Stepwise substitutions in a nanobody against a DUF4440 protein

The target, a DUF4440 domain-containing protein from Burkholderiales: MPRPLNEQQAIHALYSRMHRAMVASDTRTLASMLTDDFCLVHMTGYDQPRSEWLAHIESGQMRYHNSVEEDVVVKVDGNKATLRGRNRVNADIWGARGIWPLQLDIDLTLHDGQWLMSGARASTY

The starting binder, a nanobody (VHH): QVQLVETGGGLVQPGGSLRLSCTASGFTFSRRWMTWYRQAPGKQRELVAVISNDGRFTNYTDSVRGRFTISRDNTKNMVYLQMNSLKPEDTAVYYCNVWMTNSWGQGTQVTVSS

Predicted complex (target, then binder):
């Protein structure tokens, strides 16, 4: 596996891995990327706790079929970072099936040499 | 406590139109995405339409696209479903819902019959 050249590349790779885990319904890998207090704020106005998001992926209420990355912007500031990611996501979200132009605004913190996602806000672009 | 009350159902001939209304209370309506679902006898409940909190994003199941229009009025806490060119296969109980929740009303019956 190639070594990341800088923190921006490492965080971008984490975001890409997150989307692959979402598509695979791999909640164990997803959980390893998130802080314990992670919350996903949906564009619907629903603040979804970490455990509930993972449970909904496991149950199929949130099923991600594929994801195509279009744009990623990363900003690193010491032990904190932000990422804005834009993907075209083919998903079934509580029965709403389609291709979603998904923007995620992700907060990250560095813990013991590992970047973890501490929160995310979903919108469309 | 979320409360949803659907109205506007009825009996209509094929090709006819109906407008369903949903009155919502017990939550911050203008911050939530709203949906219509339907359930025909012996079938699972299926999503019909979704509308974003500000009304700028809508989406529909394929069988109703171009015939049904979801809309909302955030000043009245209302969501609507305009149903045109109705077909017998649209016969169902229609429910509005706060998307991604298990908050349901009693629904309103739509029957399309010649």
């Amino acid at each position: 596996m190639p070594r990341p050249l800088n923190e921006q590349q490492a965080i971008h790779a984490l975001y890409s891995r997150m989307h692959r885990a979402m598509v695979a319904s791999d909640t164990r890998t997803l959980a390893s990327m998130l802080t314990d207090d992670f919350c996903l704020v949906h564009m619907t106005g629903y603040d979804q706790p970490r455990s509930e998001w993972l449970a909904h992926i496991e149950s199929g209420q949130m099923r991600y079929h594929n994801s195509v990355e279009e744009d990623v912007v990363v900003k690193v500031d010491g032990n904190k970072a932000t990422l804005r990611g834009r993907n075209r996501v083919n998903a079934d979200i509580w029965g709403a099936r389609g291709i979603w132009p998904l923007q995620l605004d992700i907060d990250l913190t560095l813990h013991d040499g590992q970047w973890l996602m501490s929160g995310a806000r979903a919108s469309t672009y | 406590q979320v409360q949803l009350v659907e109205t506007g159902g009825g009996l209509v001939q094929p090709g006819g139109s109906l407008r369903l209304s949903c009155t919502a209370s017990g939550f911050t309506f203008s911050r939530r995405w709203m949906t219509w679902y339907r359930q025909a006898p012996g079938k699972q409940r299926e999503l019909v339409a979704v509308i974003s909190n500000d009304g700028r994003f809508t989406n529909y199941t394929d069988s109703v696209r171009g015939r049904f229009t979801i809309s909302r009025d955030n000043t009245k806490n209302m969501v609507y479903l305009q149903m045109n060119s109705l077909k017998p296969e649209d016969t169902a109980v229609y429910y509005c819902n706060v998307w991604m929740t298990n908050s349901w009303g009693q629904g309103t019956q739509v029957t399309v019959s010649s």

The site centers on two stretches of the target, H42 to Y46 and I93 to R97, each a short loop flanked by strand residues, with target M62 and W100 nearby. It offers both hydrophobic side chains and exposed backbone. Numbering runs sequentially along each chain and follows no antibody scheme.

Initially, the binder meets the first stretch with R32 and W33 of CDR1, and the second with framework residues Y37 and L47. Its CDR3 residues W99 and M100 span both, while F57 of CDR2 rests on target W100. Each mutant is made from the best design so far, the incumbent, and compared with it. All structures and outcomes here are computed, and none has been confirmed by experiment.

Against the target, the W99→K mutant is predicted to perform worse than the incumbent. The tryptophan lies against target T44, I93, W94, A96 and W100 and hydrogen-bonds to the backbone of I93. With lysine, the binder cannot be placed reliably. A flexible, charged side chain is probably a poor substitute for a ring on this largely nonpolar patch, and the starting design stays.

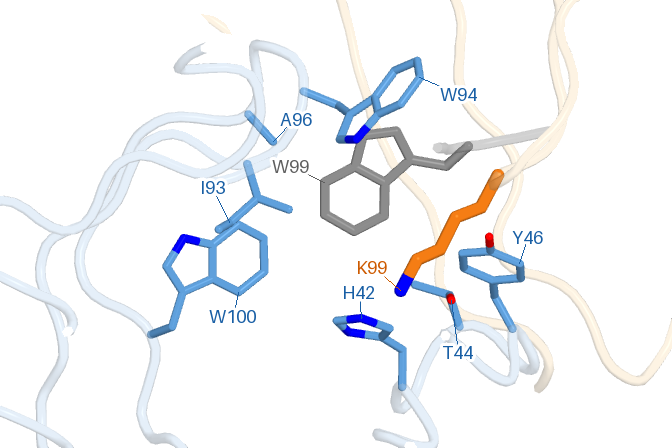
W99→K near target T44, I93, W94 and A96, with the old side chain gray, the new one orange and target residues blue. Throughout, dashed lines are the polar contacts of just the one model drawn; the discussion ignores those that don't recur across predictions.

With R32→K, the modelled binder appears to hold the target less tightly. The arginine lies along target G45 and Y46 and hydrogen-bonds to the backbone of T44. Lysine keeps the charge but yields no dependable binding geometry, which suggests that charge alone is insufficient here. R32 is retained.

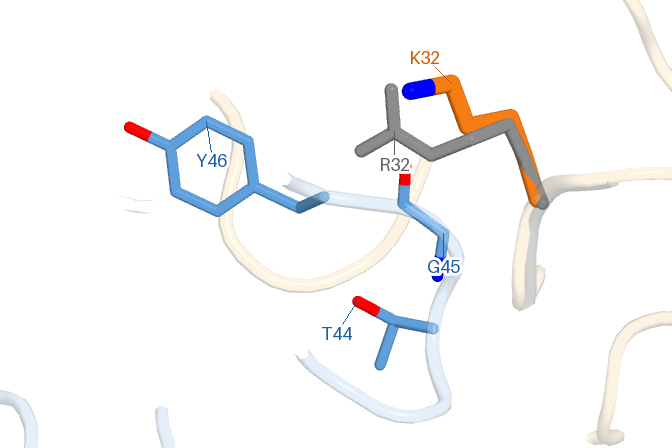
R32→K beside target T44, G45 and Y46.

If W33→G is engineered into the binder, the target is expected to find it a far tighter partner. The tryptophan contacts target M43 and T44 and bonds to the M43 backbone, whereas glycine only grazes T44. However, binder S52 now meets target T44, and binder N53 forms a backbone-to-backbone hydrogen bond with T44 while resting on G45. Binder W99 loses touch with target W100. Removing the bulky ring plausibly lets CDR2 close in on the loop. This mutant becomes the incumbent.

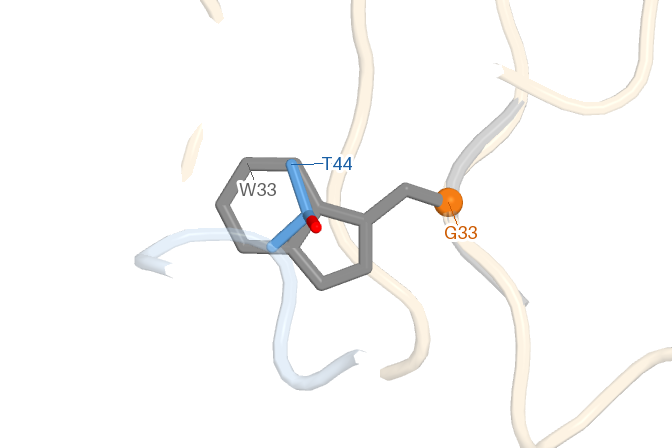
W33→G beside target T44.

Next is S52→V, and predicted affinity worsens sharply. The small, polar serine sits against target T44, and with valine no trustworthy complex emerges. A branched side chain may interfere with the close approach of CDR2, so serine stays.

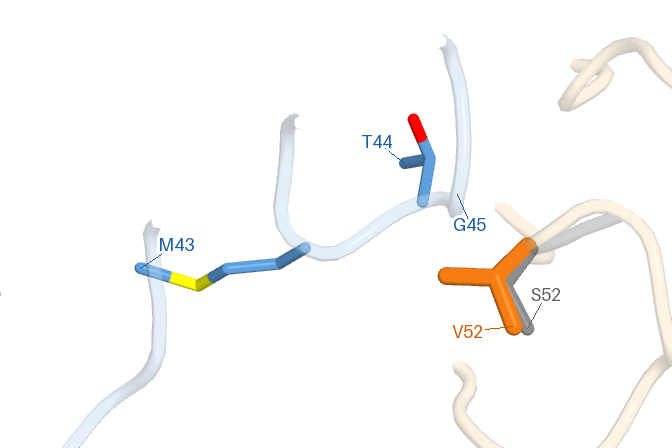
S52→V near target M43, T44 and G45.

The R31→K + N59→W mutant is predicted to outperform the incumbent. At binder position 31, arginine and lysine alike only brush target G45 and Y46. In CDR2, an asparagine that hardly reaches target W100 gives way to a tryptophan that lies against both A96 and W100. The added nonpolar contact is a plausible explanation, although this mutant cannot separate the two substitutions. Both are carried forward.

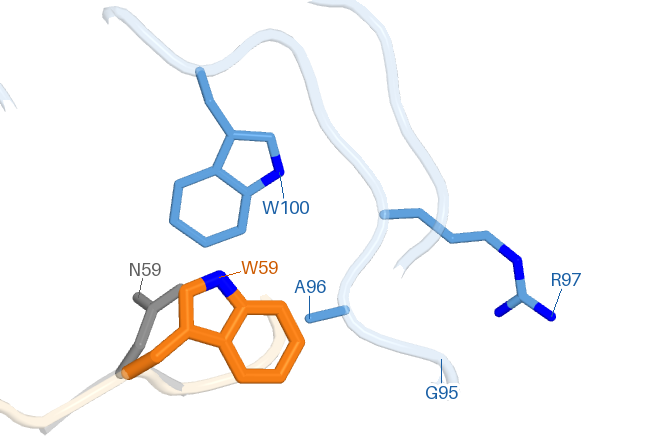
N59→W with target G95, A96, R97 and W100.

With K31→Y + M100→W, modelled binding appears much looser. Tyrosine at 31 remains as peripheral as lysine. Binder M100 contacts target H42, Y46, M62 and W94; tryptophan keeps these and adds Q48 and I93, while binder N102 loses its contact with target W94. The larger ring may disturb the seating of CDR3, but the contacts do not clearly explain so large a loss. Neither substitution is kept.

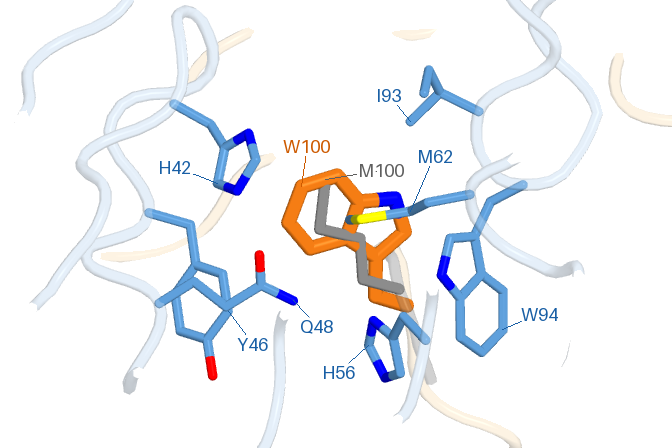
Binder M100→W among target H42, Y46, Q48, M62, I93 and W94.

If R32→Y + W99→A is introduced, the target is expected to find the binder a far looser partner. In the incumbent, R32 leans on target Y46, and W99 covers target T44, I93, W94 and A96. The mutant has no reliable placement. Alanine probably leaves a gap in the middle of the interface, though the tyrosine may share the blame, and the pair is dropped.

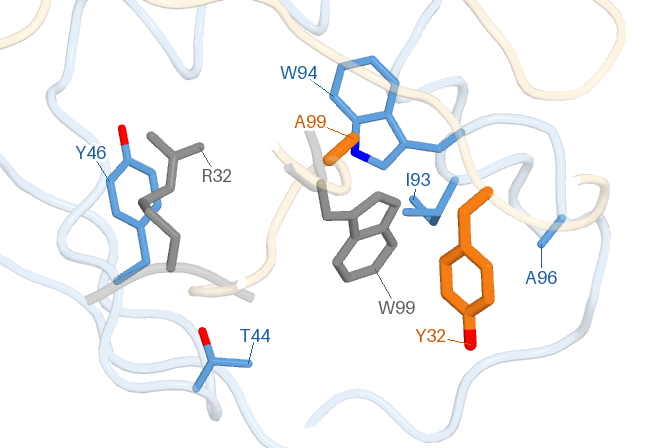
R32→Y + W99→A with target T44, Y46, I93, W94 and A96.

For W99→F + N102→V, predicted affinity improves. Phenylalanine preserves the packing with target T44, I93 and W94 while giving up A96, and valine touches target W94 as the asparagine does. Binder W59 gains a hydrogen bond to the backbone of target R97, and binder Y37 loses its bond to the backbone of target W94. A smaller ring and a more hydrophobic neighbor for W94 may together seat the binder better. Their separate effects are unknown, and both enter the incumbent.

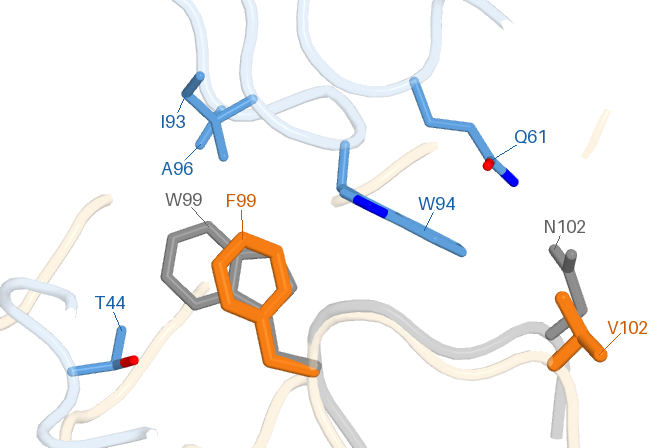
W99→F + N102→V with target T44, I93, W94 and A96.

Against the target, the M100→T mutant is computed to perform far worse than the incumbent. Threonine still meets target Y46 and W94 and adds a hydrogen bond to target E52, but lacks methionine's reach to H42 and M62. Binder F99 picks up target H42 and Y46, while binder F57 leaves target T44. The new polar bond apparently cannot make up for the fit of a long, flexible, nonpolar chain. Methionine stays.

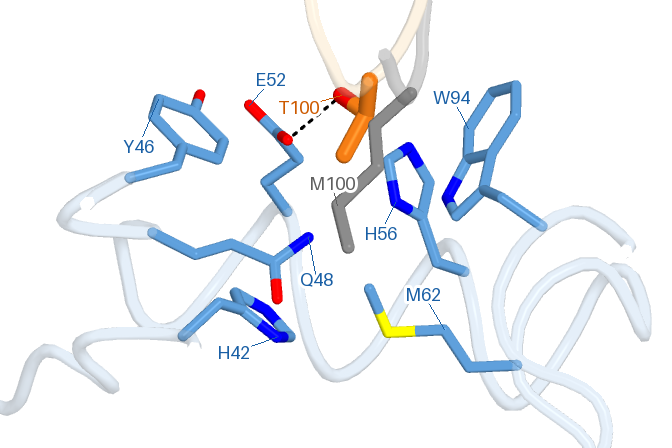
M100→T among target H42, Y46, E52, M62 and W94.

With R32→L + S52→I, the binder is predicted to grip much less tightly. Leucine only skims target T44 to Y46, where arginine packs against Y46. Isoleucine keeps serine's contact with target T44 and adds M43. The hydrogen bond to the target T44 backbone passes from binder N53 to G33, and binder F57 trades target M43 and T44 for T124. This looks like displacement of CDR2, consistent with the earlier valine at 52, although either substitution could contribute. Both are discarded.

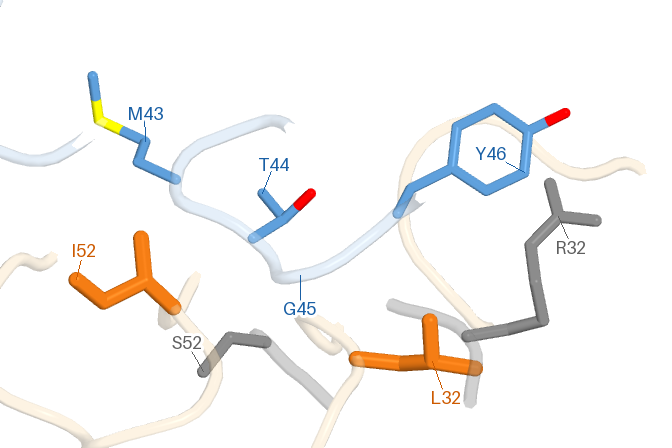
R32→L + S52→I along target M43, T44, G45 and Y46.

Building in N53→D + W59→N is expected to give the target a much looser partner. Aspartate keeps the backbone bond with target T44 but loses contact with G45. Asparagine at 59 touches only target W100, giving up tryptophan's packing against G95 and A96 and its bond to R97. Binder Y37 regains its bond to target W94, and binder F57 slips off target T44. Thinner packing on both stretches may account for the result, and the incumbent stands.

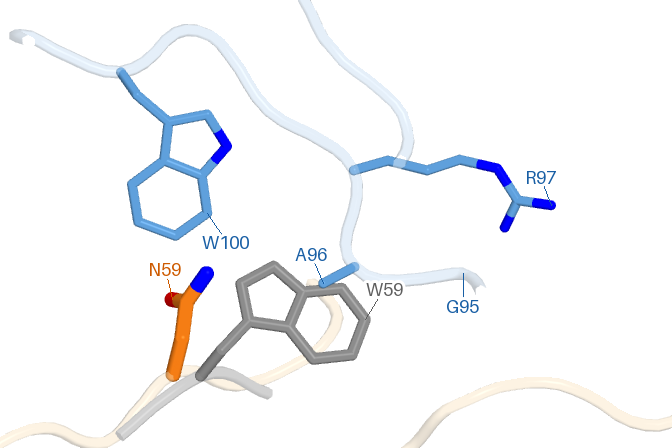
W59→N with target G95, A96, R97 and W100.

Next comes G33→L + F57→L, and computed affinity falls steeply. In the incumbent, G33 scarcely meets target T44, while F57 spans target M43, T44 and W100. No convincing arrangement is found for the mutant. Leucine at 33 may refill the space that lets CDR2 approach, and leucine at 57 lacks the ring's flat face. Neither is adopted.

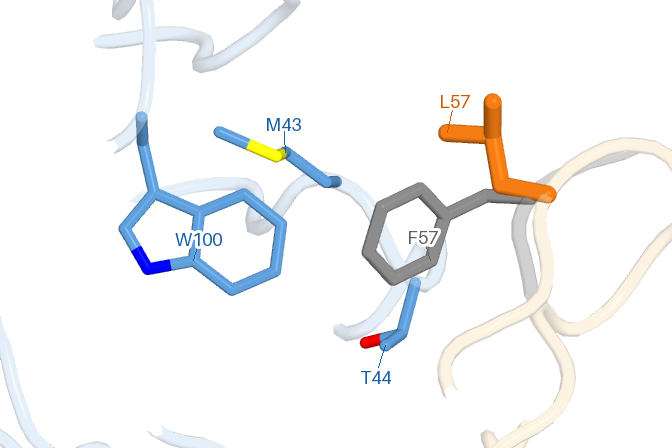
F57→L near target M43, T44 and W100.

The F57→I mutant performs worse than the incumbent in the prediction. Isoleucine holds on to target M43 but loses T44 and W100, and a new contact between binder N53 and target T44 does not compensate. The aromatic ring seems better shaped to bridge these residues, so F57 remains.

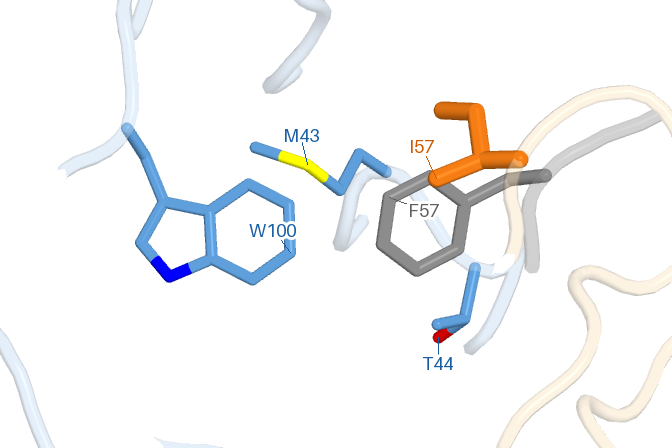
F57→I near target M43, T44 and W100.

With G33→W + R56→G, the modelled binder appears to bind far less tightly. Binder position 56 makes no consistent contact in either form. The restored tryptophan meets target M43 and T44 and bonds backbone to backbone with T44, while binder R32 gains target G45 and binder M100 gains target T44. Yet CDR2 gives way: S52 loses target T44, N53 loses its backbone bond, and F57 loses target M43. This supports the idea that bulk at 33 holds CDR2 off, though an indirect effect of glycine at 56 is possible. The incumbent is unchanged.

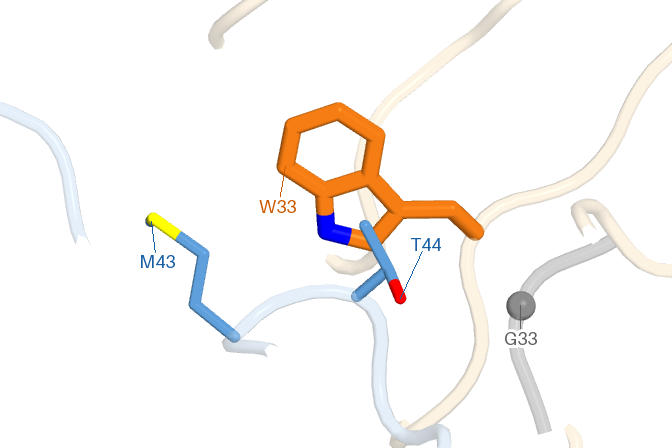
G33→W beside target M43 and T44.

If R32→W is engineered in, the target is predicted to find the binder a far weaker partner. Both side chains rest against target Y46, so the contacts do not explain the loss. Arginine is kept.

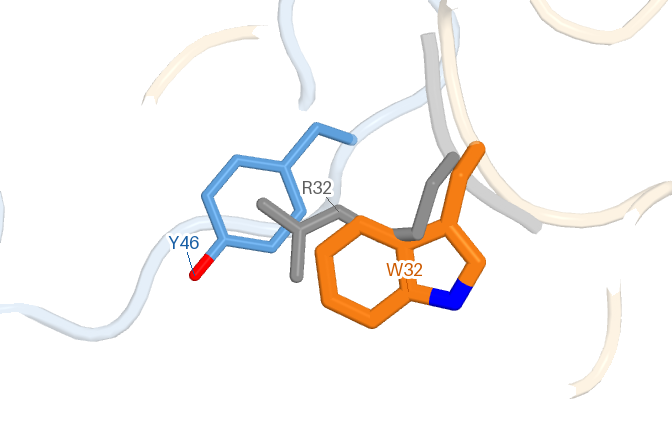
R32→W beside target Y46.

For W59→N alone, predicted affinity worsens. Tryptophan's packing with target G95, A96 and W100 and its bond to the R97 backbone shrink to a glancing touch on W100, although binder Y37 again bonds to target W94. This isolates the value of W59, which stays. The loss is milder than with N53→D + W59→N, suggesting that the aspartate carries a cost of its own.

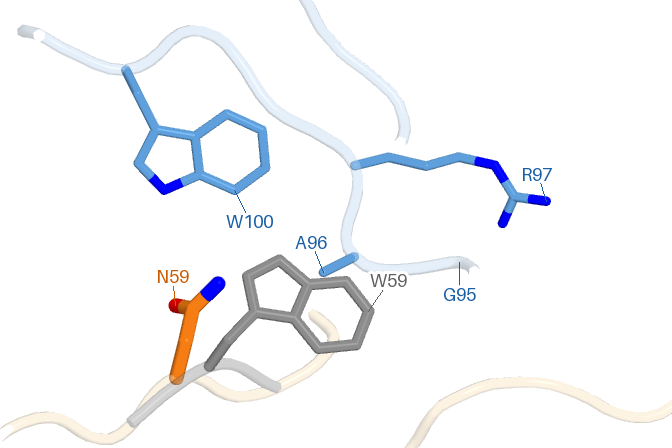
W59→N with target G95, A96, R97 and W100.

The best design overall carries R31→K + W33→G + N59→W + W99→F + N102→V. It is predicted to bind far better than the starting nanobody, and its interface is modelled with confidence.

Its sequence: QVQLVETGGGLVQPGGSLRLSCTASGFTFSKRGMTWYRQAPGKQRELVAVISNDGRFTWYTDSVRGRFTISRDNTKNMVYLQMNSLKPEDTAVYYCNVFMTVSWGQGTQVTVSS

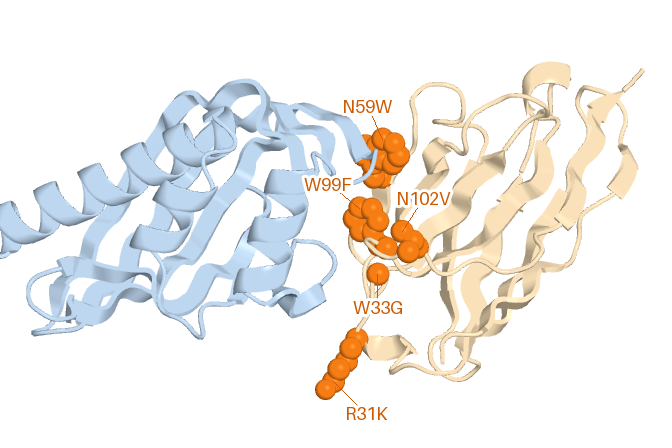
The whole final complex, with the target pale blue, the binder pale orange and the side chains that differ from the start as orange spheres.

On the target's H42 to Y46 stretch, the predictions favor a close approach by CDR2. That means glycine at binder position 33, a small serine at 52 against target T44, and asparagine at 53, which pairs backbone to backbone with T44 and rests on G45. Arginine at binder position 32, against target Y46, is preferred to both lysine and tryptophan.

Across the rest of the site, the predictions favor well-fitted hydrophobic side chains. Binder F57 bridges target M43, T44 and W100, and binder W59 joins L47 over target G95 and A96 while also reaching R97 and W100. In CDR3, position 99 needs an aromatic ring against target T44, I93 and W94, with phenylalanine doing best when paired with valine at 102. Position 100 suits a flexible methionine that reaches target H42 and M62.

The predictions argue against bulk at binder position 33, branched hydrophobic residues at 52, loss of the ring at 57, 59 or 99, a short polar residue at 100, and probably aspartate at 53. Extra contacts at one position are a poor guide on their own, so judge each substitution by what its neighbors gain or lose as well.